# Mutating a minibinder against a PAS fold-3 domain-containing protein from Candidatus Chloroploca

Target: MHFVMTQHLPTTPDTDSRSQLRATINLSGSIVSLDGAWHQQLGWPAEGLLDTIFVTHVYPDDLEHVISAIHLAVSNEQPVRFRCRYSHYNNSYLPINWQAHFKLDTLYIELIGLLAR

Starting binder: SRRREAVRRFGREMLKRLVERYFAPARGSGLSPAQRARARRKVRRRIKRFLRRLFGSNFDDETIEEFLELV

Predicted structure:
């Protein structure tokens, strides 16, 4: 049935996916993989964030809010949305809208971000 | 359970990052023992407030003190 199995919807034409920041972190908070527009949106070279702690790049005054949101995502079965300022490679900060989703089977936390206005 | 263990592991790791965020300025200033003690009490109160927000009214004092042993 095309209603459910149409791969057309989730894949290539989605312009939001071209601007997305995607990261996977473990329970230590370390970035284990990255995908998406990190260089284009935040100036990071491909390997610049790998193996660093995700929350250390959050604007210091947003840190408690971010930890609270991701902790809620680990505690629940639903994605959690939050907003924080995140570091550009040039040491400035840009506001990002995030979604965190904890995957119990892998113990990874998947993060999707989009630049906010 | 697997989720409960994940919550504990993540919470412990993130607590370390909060301690570093709040405590590093005090360590780098050449503080006296008395000034360090005051800064430590301030950090403990801030983290205690934060942990109570995360766990709500069901979070007992023994659990809070267990997390604060990292401070």
């Amino acid at each position: 049935m095309h209603f459910v199995m149409t791969q057309h919807l989730p894949t290539t034409p989605d312009t939001d996916s071209r601007s997305q920041l995607r990261a996977t972190i473990n329970l230590s908070g370390s970035i284990v993989s990255l995908d998406g527009a990190w260089h284009q949106q935040l100036g990071w070279p491909a390997e610049g964030l790998l193996d660093t702690i995700f929350v250390t790049h959050v604007y210091p005054d947003d840190l408690e809010h971010v930890i609270s949101a991701i902790h809620l995502a680990v505690s629940n079965e639903q994605p959690v949305r939050f907003r924080c300022r995140y570091s550009h490679y040039n040491n400035s900060y840009l506001p990002i809208n995030w979604q965190a989703h904890f995957k119990l089977d892998t113990l990874y936390i998947e993060l999707i971000g989009l630049l906010a206005r | 359970s697997r989720r409960r263990e994940a919550v504990r592991r993540f919470g412990r790791e993130m607590l370390k990052r909060l301690v570093e965020r709040y405590f590093a300025p005090a360590r780098g200033s050449g503080l006296s023992p008395a000034q360090r003690a005051r800064a430590r009490r301030k950090v403990r109160r801030r983290i205690k407030r934060f942990l109570r927000r995360l766990f709500g009214s069901n979070f007992d004092d023994e659990t809070i003190e267990e997390f604060l042993e990292l401070v």

All structures and binding effects here come from computation, not measurement.

## Mutant 1

Problem: The binder receives p.Arg9Glu and p.Arg17His. In its first helix, Arg9 rests on target Leu27, and Arg17 on target Ile53 and Val55. Is predicted binding better or worse?

Solution: Better, and this becomes the running best. Both positions keep their partners, and His17 adds a hydrogen bond to the backbone of target Ser28. That bond may help, though the two mutations cannot be separated.

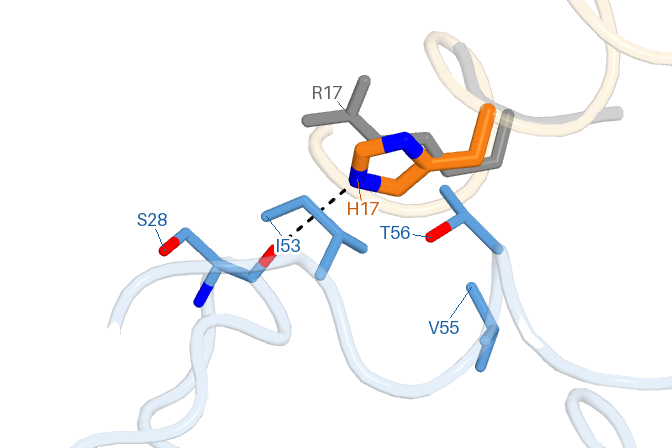
Mutation p.Arg17His near target Ser28, Ile53 and Val55, with the old side chain gray, the new one orange and target residues blue. Throughout, dashed lines are the polar contacts of just the one model drawn; only those that persist from model to model count as bonds in the text.

## Mutant 2

Problem: Binder Arg2 hydrogen-bonds to the backbone of target Leu104 and Asp105, Leu18 touches target Leu63 and Ile67, and second-helix Phe50 touches target Glu64 and Ile67. Are p.Arg2Phe, p.Leu18Phe and p.Phe50Leu a predicted gain or loss?

Solution: Seemingly a loss. Phe2 only grazes target Leu104, while Phe18 gains target Glu64 and Leu50 loses it. A phenyl ring cannot replace arginine's hydrogen bonds, which may explain part of the drop.

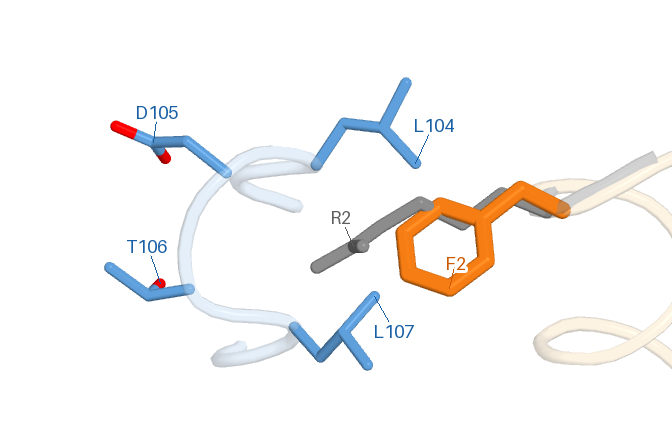
Mutation p.Arg2Phe near target Leu104, Asp105 and Leu107.

## Mutant 3

Problem: Binder Met14 lies against target Val55 and Ile67, and Phe55 against target His71. With p.Met14Gln and p.Phe55Ile, should the mutant bind more tightly or more loosely?

Solution: More loosely, by prediction. Gln14 keeps target Ile67 and trades Val55 for a hydrogen bond to the Ser28 backbone. Ile55 loses contact, and although binder Phe59 now reaches target His71, it may be a poor substitute.

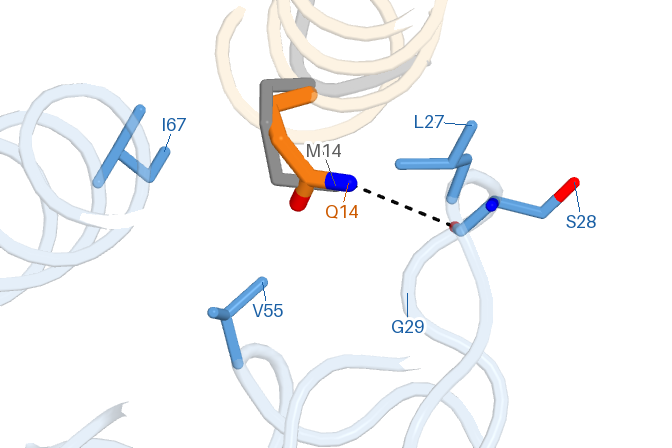
Mutation p.Met14Gln near target Ser28, Val55 and Ile67.

## Mutant 4

Problem: Binder Gly11 has no lasting target contact, while Met14 touches target Val55 and Ile67. In the model, do p.Gly11Leu and p.Met14Gln tighten or loosen the complex?

Solution: They tighten the modelled complex, giving a new running best. Leu11 reaches target His71, and Gln14 bonds to the target Ser28 backbone as binder His17 releases it. Since Gln14 also appears in the weaker mutant 3, the difference plausibly lies in keeping binder Phe55 and adding leucine, which supplies nonpolar surface and suits a helix better than glycine.

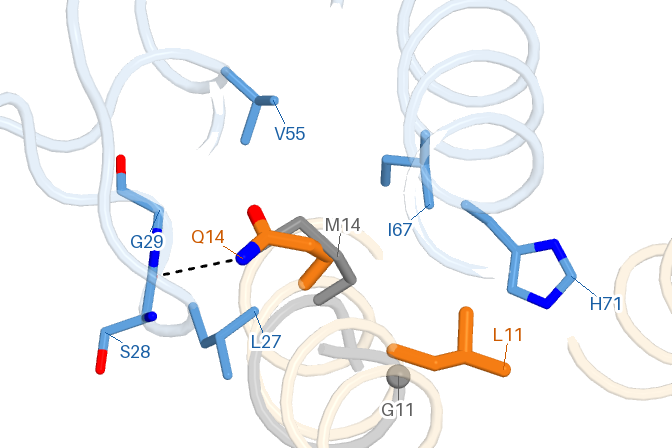
Mutations p.Met14Gln and p.Gly11Leu near target Ser28, Ile67 and His71.

## Mutant 5

Problem: Binder Val7 touches target Val74 and Ser75, Glu13 touches target Ser28, and Arg53 forms a salt bridge with target Glu64. Are p.Val7Phe, p.Glu13Arg and p.Arg53Tyr together beneficial, detrimental or neutral?

Solution: Strongly detrimental in the prediction. The binder cannot be placed reliably, so its new contacts are unknown. Phe7 may crowd the target helix, and tyrosine lacks the charge for a salt bridge.

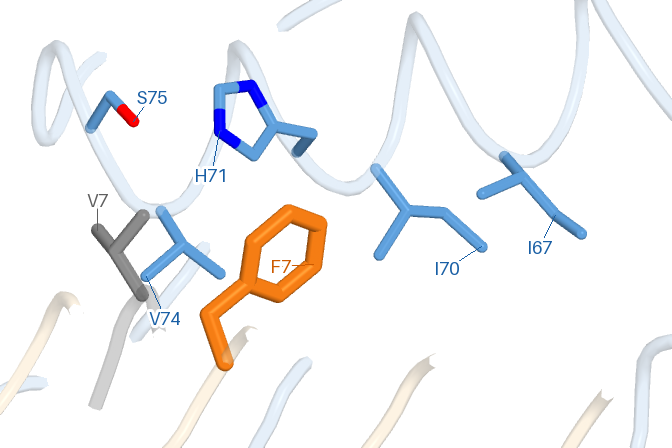
Mutation p.Val7Phe near target His71, Val74 and Ser75.

## Mutant 6

Problem: Binder Ala34, in the second helix, and Ser57, in a loop, make no steady contact with the target. With p.Ala34Gly and p.Ser57Gln, is predicted binding better or worse?

Solution: Neither, it is about the same, so the running best stands. The replacements also stay off the target, which probably explains the tolerance.

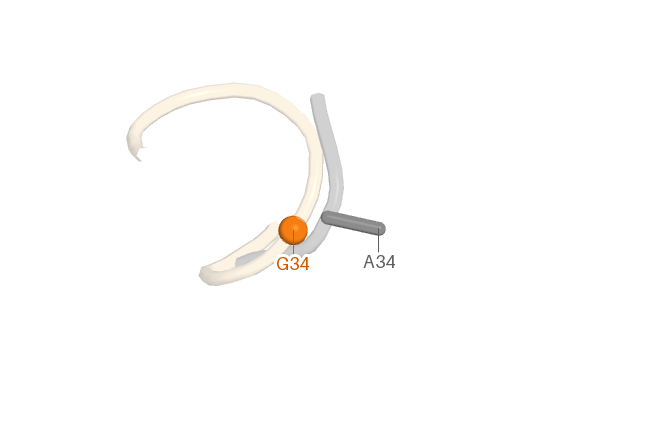
Mutation p.Ala34Gly, with no target residue close enough to draw.

## Mutant 7

Problem: Binder Val7 meets target Val74 and Ser75, while Leu18 meets target Leu63, Glu64 and Ile67. Are p.Val7Ile and p.Leu18Ala a predicted gain or loss?

Solution: Seemingly a large loss, with no trustworthy arrangement of the complex. Alanine may leave a hollow where leucine fits, or isoleucine may be too large for position 7.

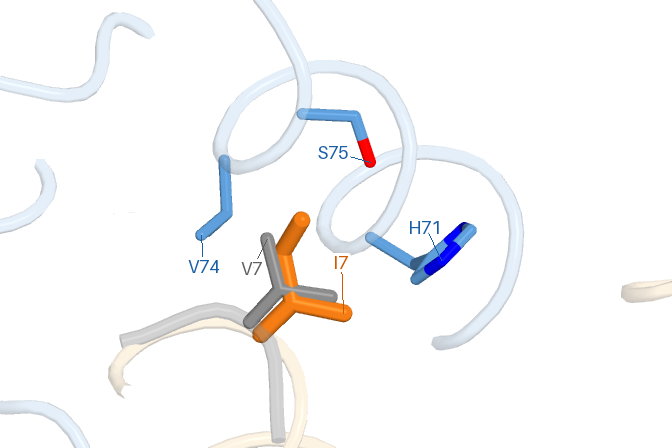
Mutation p.Val7Ile near target His71, Val74 and Ser75.

## Mutant 8

Problem: Binder Glu9 touches target Leu27, Glu13 touches target Ser28, and third-helix Ile64 is off the interface. With p.Glu9Leu, p.Glu13Ala and p.Ile64Val, should the mutant bind more tightly or more loosely?

Solution: More tightly, by prediction, and it becomes the running best. Leu9 merely brushes target Leu27, Ala13 retains Ser28, and Val64 stays clear. Binder Phe10 gains target Val74, while Leu18 loses target Ile67 and Arg46 its salt bridge to target Glu64. The contacts give no clear explanation, though shedding charges beside an uncharged target loop may help.

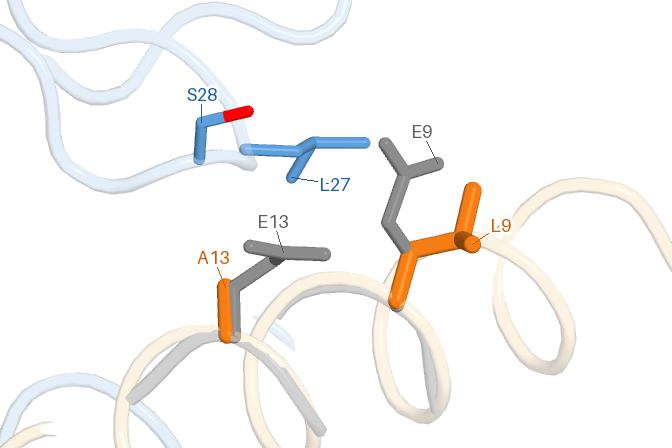
Mutations p.Glu13Ala and p.Glu9Leu near target Leu27 and Ser28.

## Mutant 9

Problem: Binder Tyr22 leans on target Glu64 and hydrogen-bonds to it, while Phe23 has no steady partner. In the model, do p.Tyr22Leu and p.Phe23Asn tighten or loosen the complex?

Solution: Neither; predicted binding is about unchanged, and the running best stays. Neither replacement holds the target, and binder Arg21 loses its salt bridge to target Asp61. Binder Arg46 regains its bridge to target Glu64, perhaps compensating.

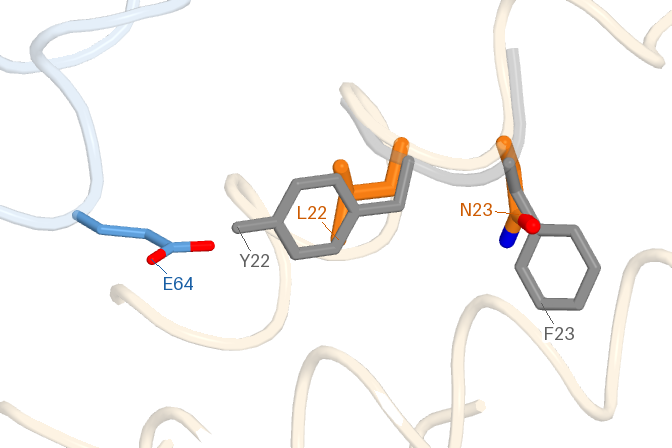
Mutations p.Tyr22Leu and p.Phe23Asn, with target Glu64.

## Mutant 10

Problem: Binder Phe50 covers target Glu64 and Ile67, while third-helix Phe67 is off the interface. Are p.Phe50Leu and p.Phe67Gly beneficial, detrimental or neutral?

Solution: Strongly detrimental in the prediction. Leu50 keeps both partners, but binder Phe10 loses target Val74, and binder His17 swaps target Val55 and Thr56 for a bond to Ser28. Binder Arg21 picks up target Thr56. The smaller leucine may reseat the first helix, and Gly67 could destabilize the binder's fold.

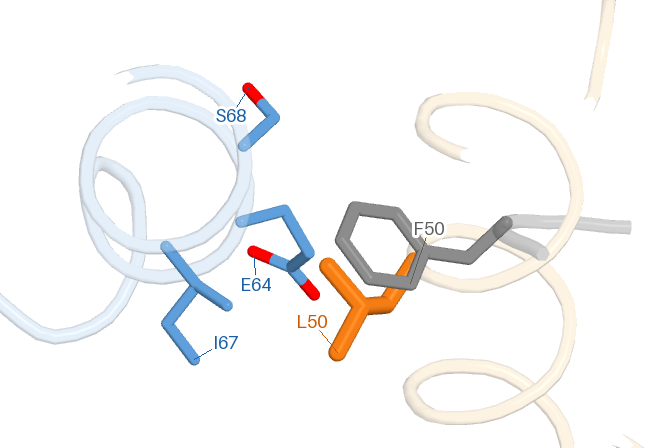
Mutation p.Phe50Leu near target Glu64, Ile67 and Ser68.

## Mutant 11

Problem: Binder Leu9 brushes target Leu27, Phe50 covers target Glu64 and Ile67, and loop residue Asn58 has no steady partner. With p.Leu9Glu, p.Phe50Leu and p.Asn58His, is predicted binding better or worse?

Solution: Much worse. Glu9 rests on target Leu27, His58 stays clear, and Leu50 keeps its partners. Binder Phe10, His17 and Arg21 shift as in mutant 10, casting suspicion on the shared Leu50.

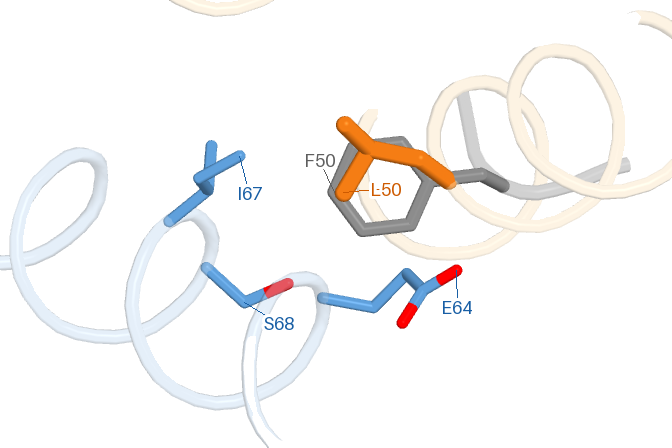
Mutation p.Phe50Leu with target Glu64, Ile67 and Ser68.

## Mutant 12

Problem: Binder Ala37, in the second helix, is off the interface, and Phe50 covers target Glu64 and Ile67. Are p.Ala37Arg and p.Phe50Leu a predicted gain or loss?

Solution: Seemingly a large loss. Arg37 makes no contact, and the same first-helix shifts recur. Although p.Phe50Leu is never tested alone, this repetition suggests that the ring's bulk helps seat the binder in a way leucine cannot, even touching the same residues.

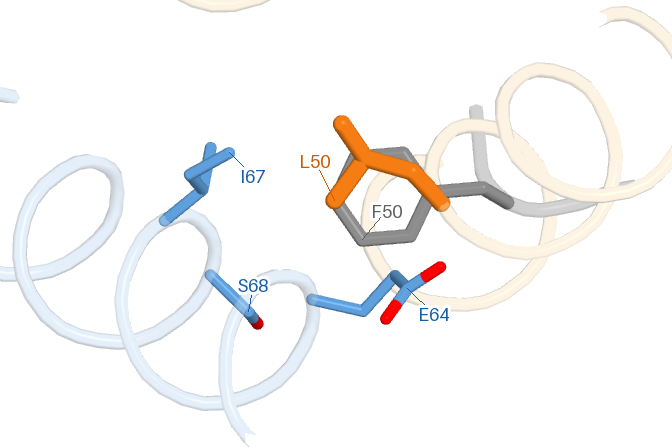
Mutation p.Phe50Leu beside target Glu64, Ile67 and Ser68.

## Mutant 13

Problem: Binder Arg4 and Leu15, in the first helix, and Asn58 all lack steady target contacts. With p.Arg4Glu, p.Leu15Ala and p.Asn58His, should the mutant bind more tightly or more loosely?

Solution: More loosely, by prediction. His58 reaches target His71 and binder Arg3 pairs with target Glu77, but binder Phe10 loses target Val74, and His17 loses target Val55 and Thr56. Leu15 may support the helix from within the binder, though its role is not isolated.

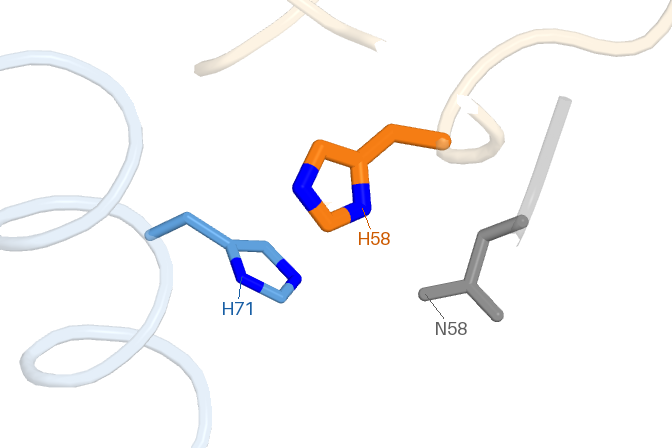
Mutation p.Asn58His near target His71, with the old binder laid onto the new pose.

## Mutant 14

Problem: Binder Leu11 touches target His71, while Arg21 touches target Pro60 and Leu63 and forms a salt bridge with Asp61. In the model, do p.Leu11Val and p.Arg21His tighten or loosen the complex?

Solution: They loosen the modelled complex. Both keep their packing partners, but the shorter, mostly neutral histidine drops the salt bridge, and binder Phe10 loses target Val74. Salt bridges gained elsewhere apparently do not compensate. Mutant 9 tolerates losing the bridge to target Asp61, so the smaller Val11 may share the blame.

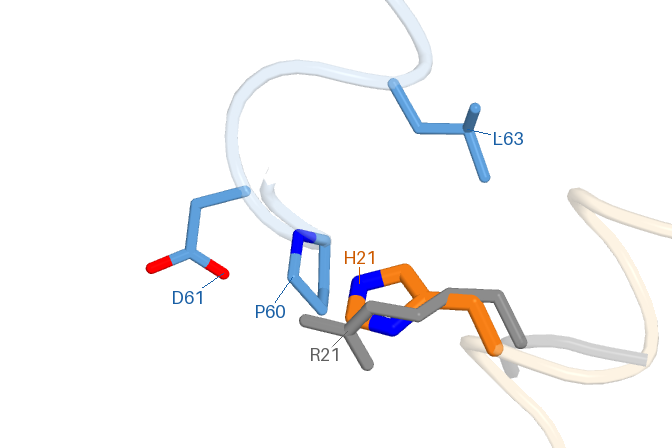
Mutation p.Arg21His near target Pro60, Asp61 and Leu63.

## Mutant 15

Problem: Binder Arg2 bonds to the backbone of target Leu104 and Asp105, Val7 meets target Val74 and Ser75, and Phe50 covers target Glu64 and Ile67. Are p.Arg2Lys, p.Val7Asp and p.Phe50Arg beneficial, detrimental or neutral?

Solution: Strongly detrimental in the prediction, and no dependable binding position emerges. Asp7 and Arg50 would press charges against partly nonpolar surfaces, while lysine offers fewer hydrogen-bond donors than arginine. Any of these could contribute.

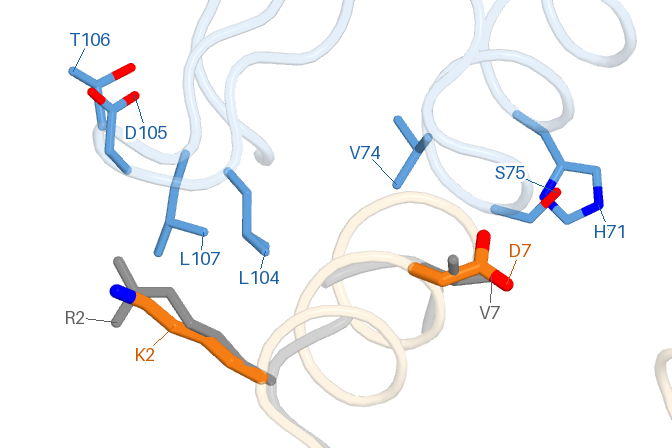
Mutations p.Arg2Lys and p.Val7Asp near target Val74, Ser75, Leu104 and Asp105.

## Mutant 16

Problem: Binder Phe10 nestles among target Leu27, Ile70, His71, Val74 and Ile109, and Leu18 touches target Leu63 and Glu64. With p.Phe10Leu and p.Leu18Glu, is predicted binding better or worse?

Solution: Much worse, and the binder's placement is uncertain. Leu10 may underfill the largely hydrophobic pocket, and Glu18 may be repelled by target Glu64.

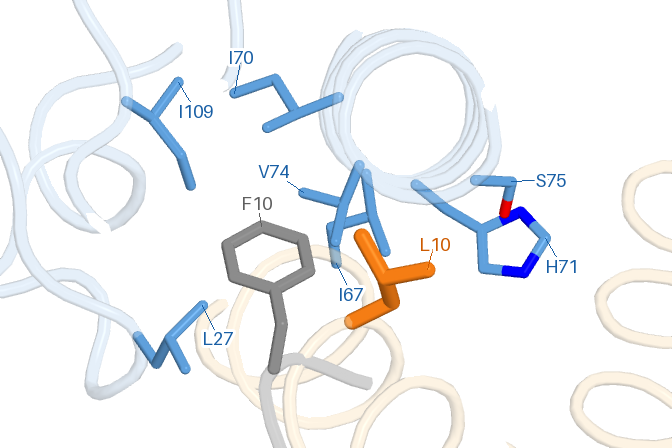
Mutation p.Phe10Leu near target Leu27, Ile70, His71, Val74 and Ile109, with the mutant laid onto the earlier design's pose.

## What the predictions favor

The best design is mutant 8, which carries forward mutations from mutants 1 and 4. It has a confidently modelled interface and is predicted to bind far better than the start, differing by p.Arg9Leu, p.Gly11Leu, p.Glu13Ala, p.Met14Gln, p.Arg17His and p.Ile64Val.

Final binder: SRRREAVRLFLRAQLKHLVERYFAPARGSGLSPAQRARARRKVRRRIKRFLRRLFGSNFDDETVEEFLELV

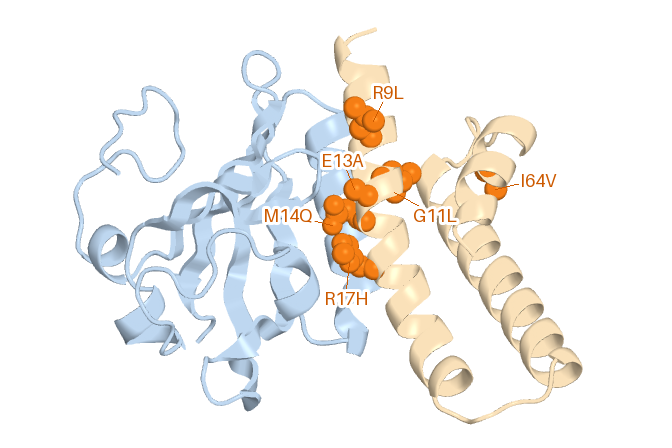
The final complex, with the target pale blue, the binder pale orange and side chains that differ from the start as orange spheres.

Mutations always come in groups, so single-position preferences are inferences. The predictions favor a first helix with aromatic Phe10 in the target's hydrophobic pocket, compact Val7 against target Val74, Leu11 on target His71 and Leu18 on target Leu63. On the second helix, they favor the ring of Phe50 over target Glu64 and Ile67.

Around this core, they favor binder Arg2 bonding to the target's Leu104–Asp105 backbone, Gln14 bonding to target Ser28, His17 on target Val55, and uncharged residues at binder positions 9 and 13. Binder Arg21 and Arg53 complement target Asp61 and Glu64, while binder Tyr22 appears replaceable.

The predictions argue against enlarging binder Val7, shrinking Phe10, Leu18 or Phe50, and introducing charge at binder positions 7, 18 or 50.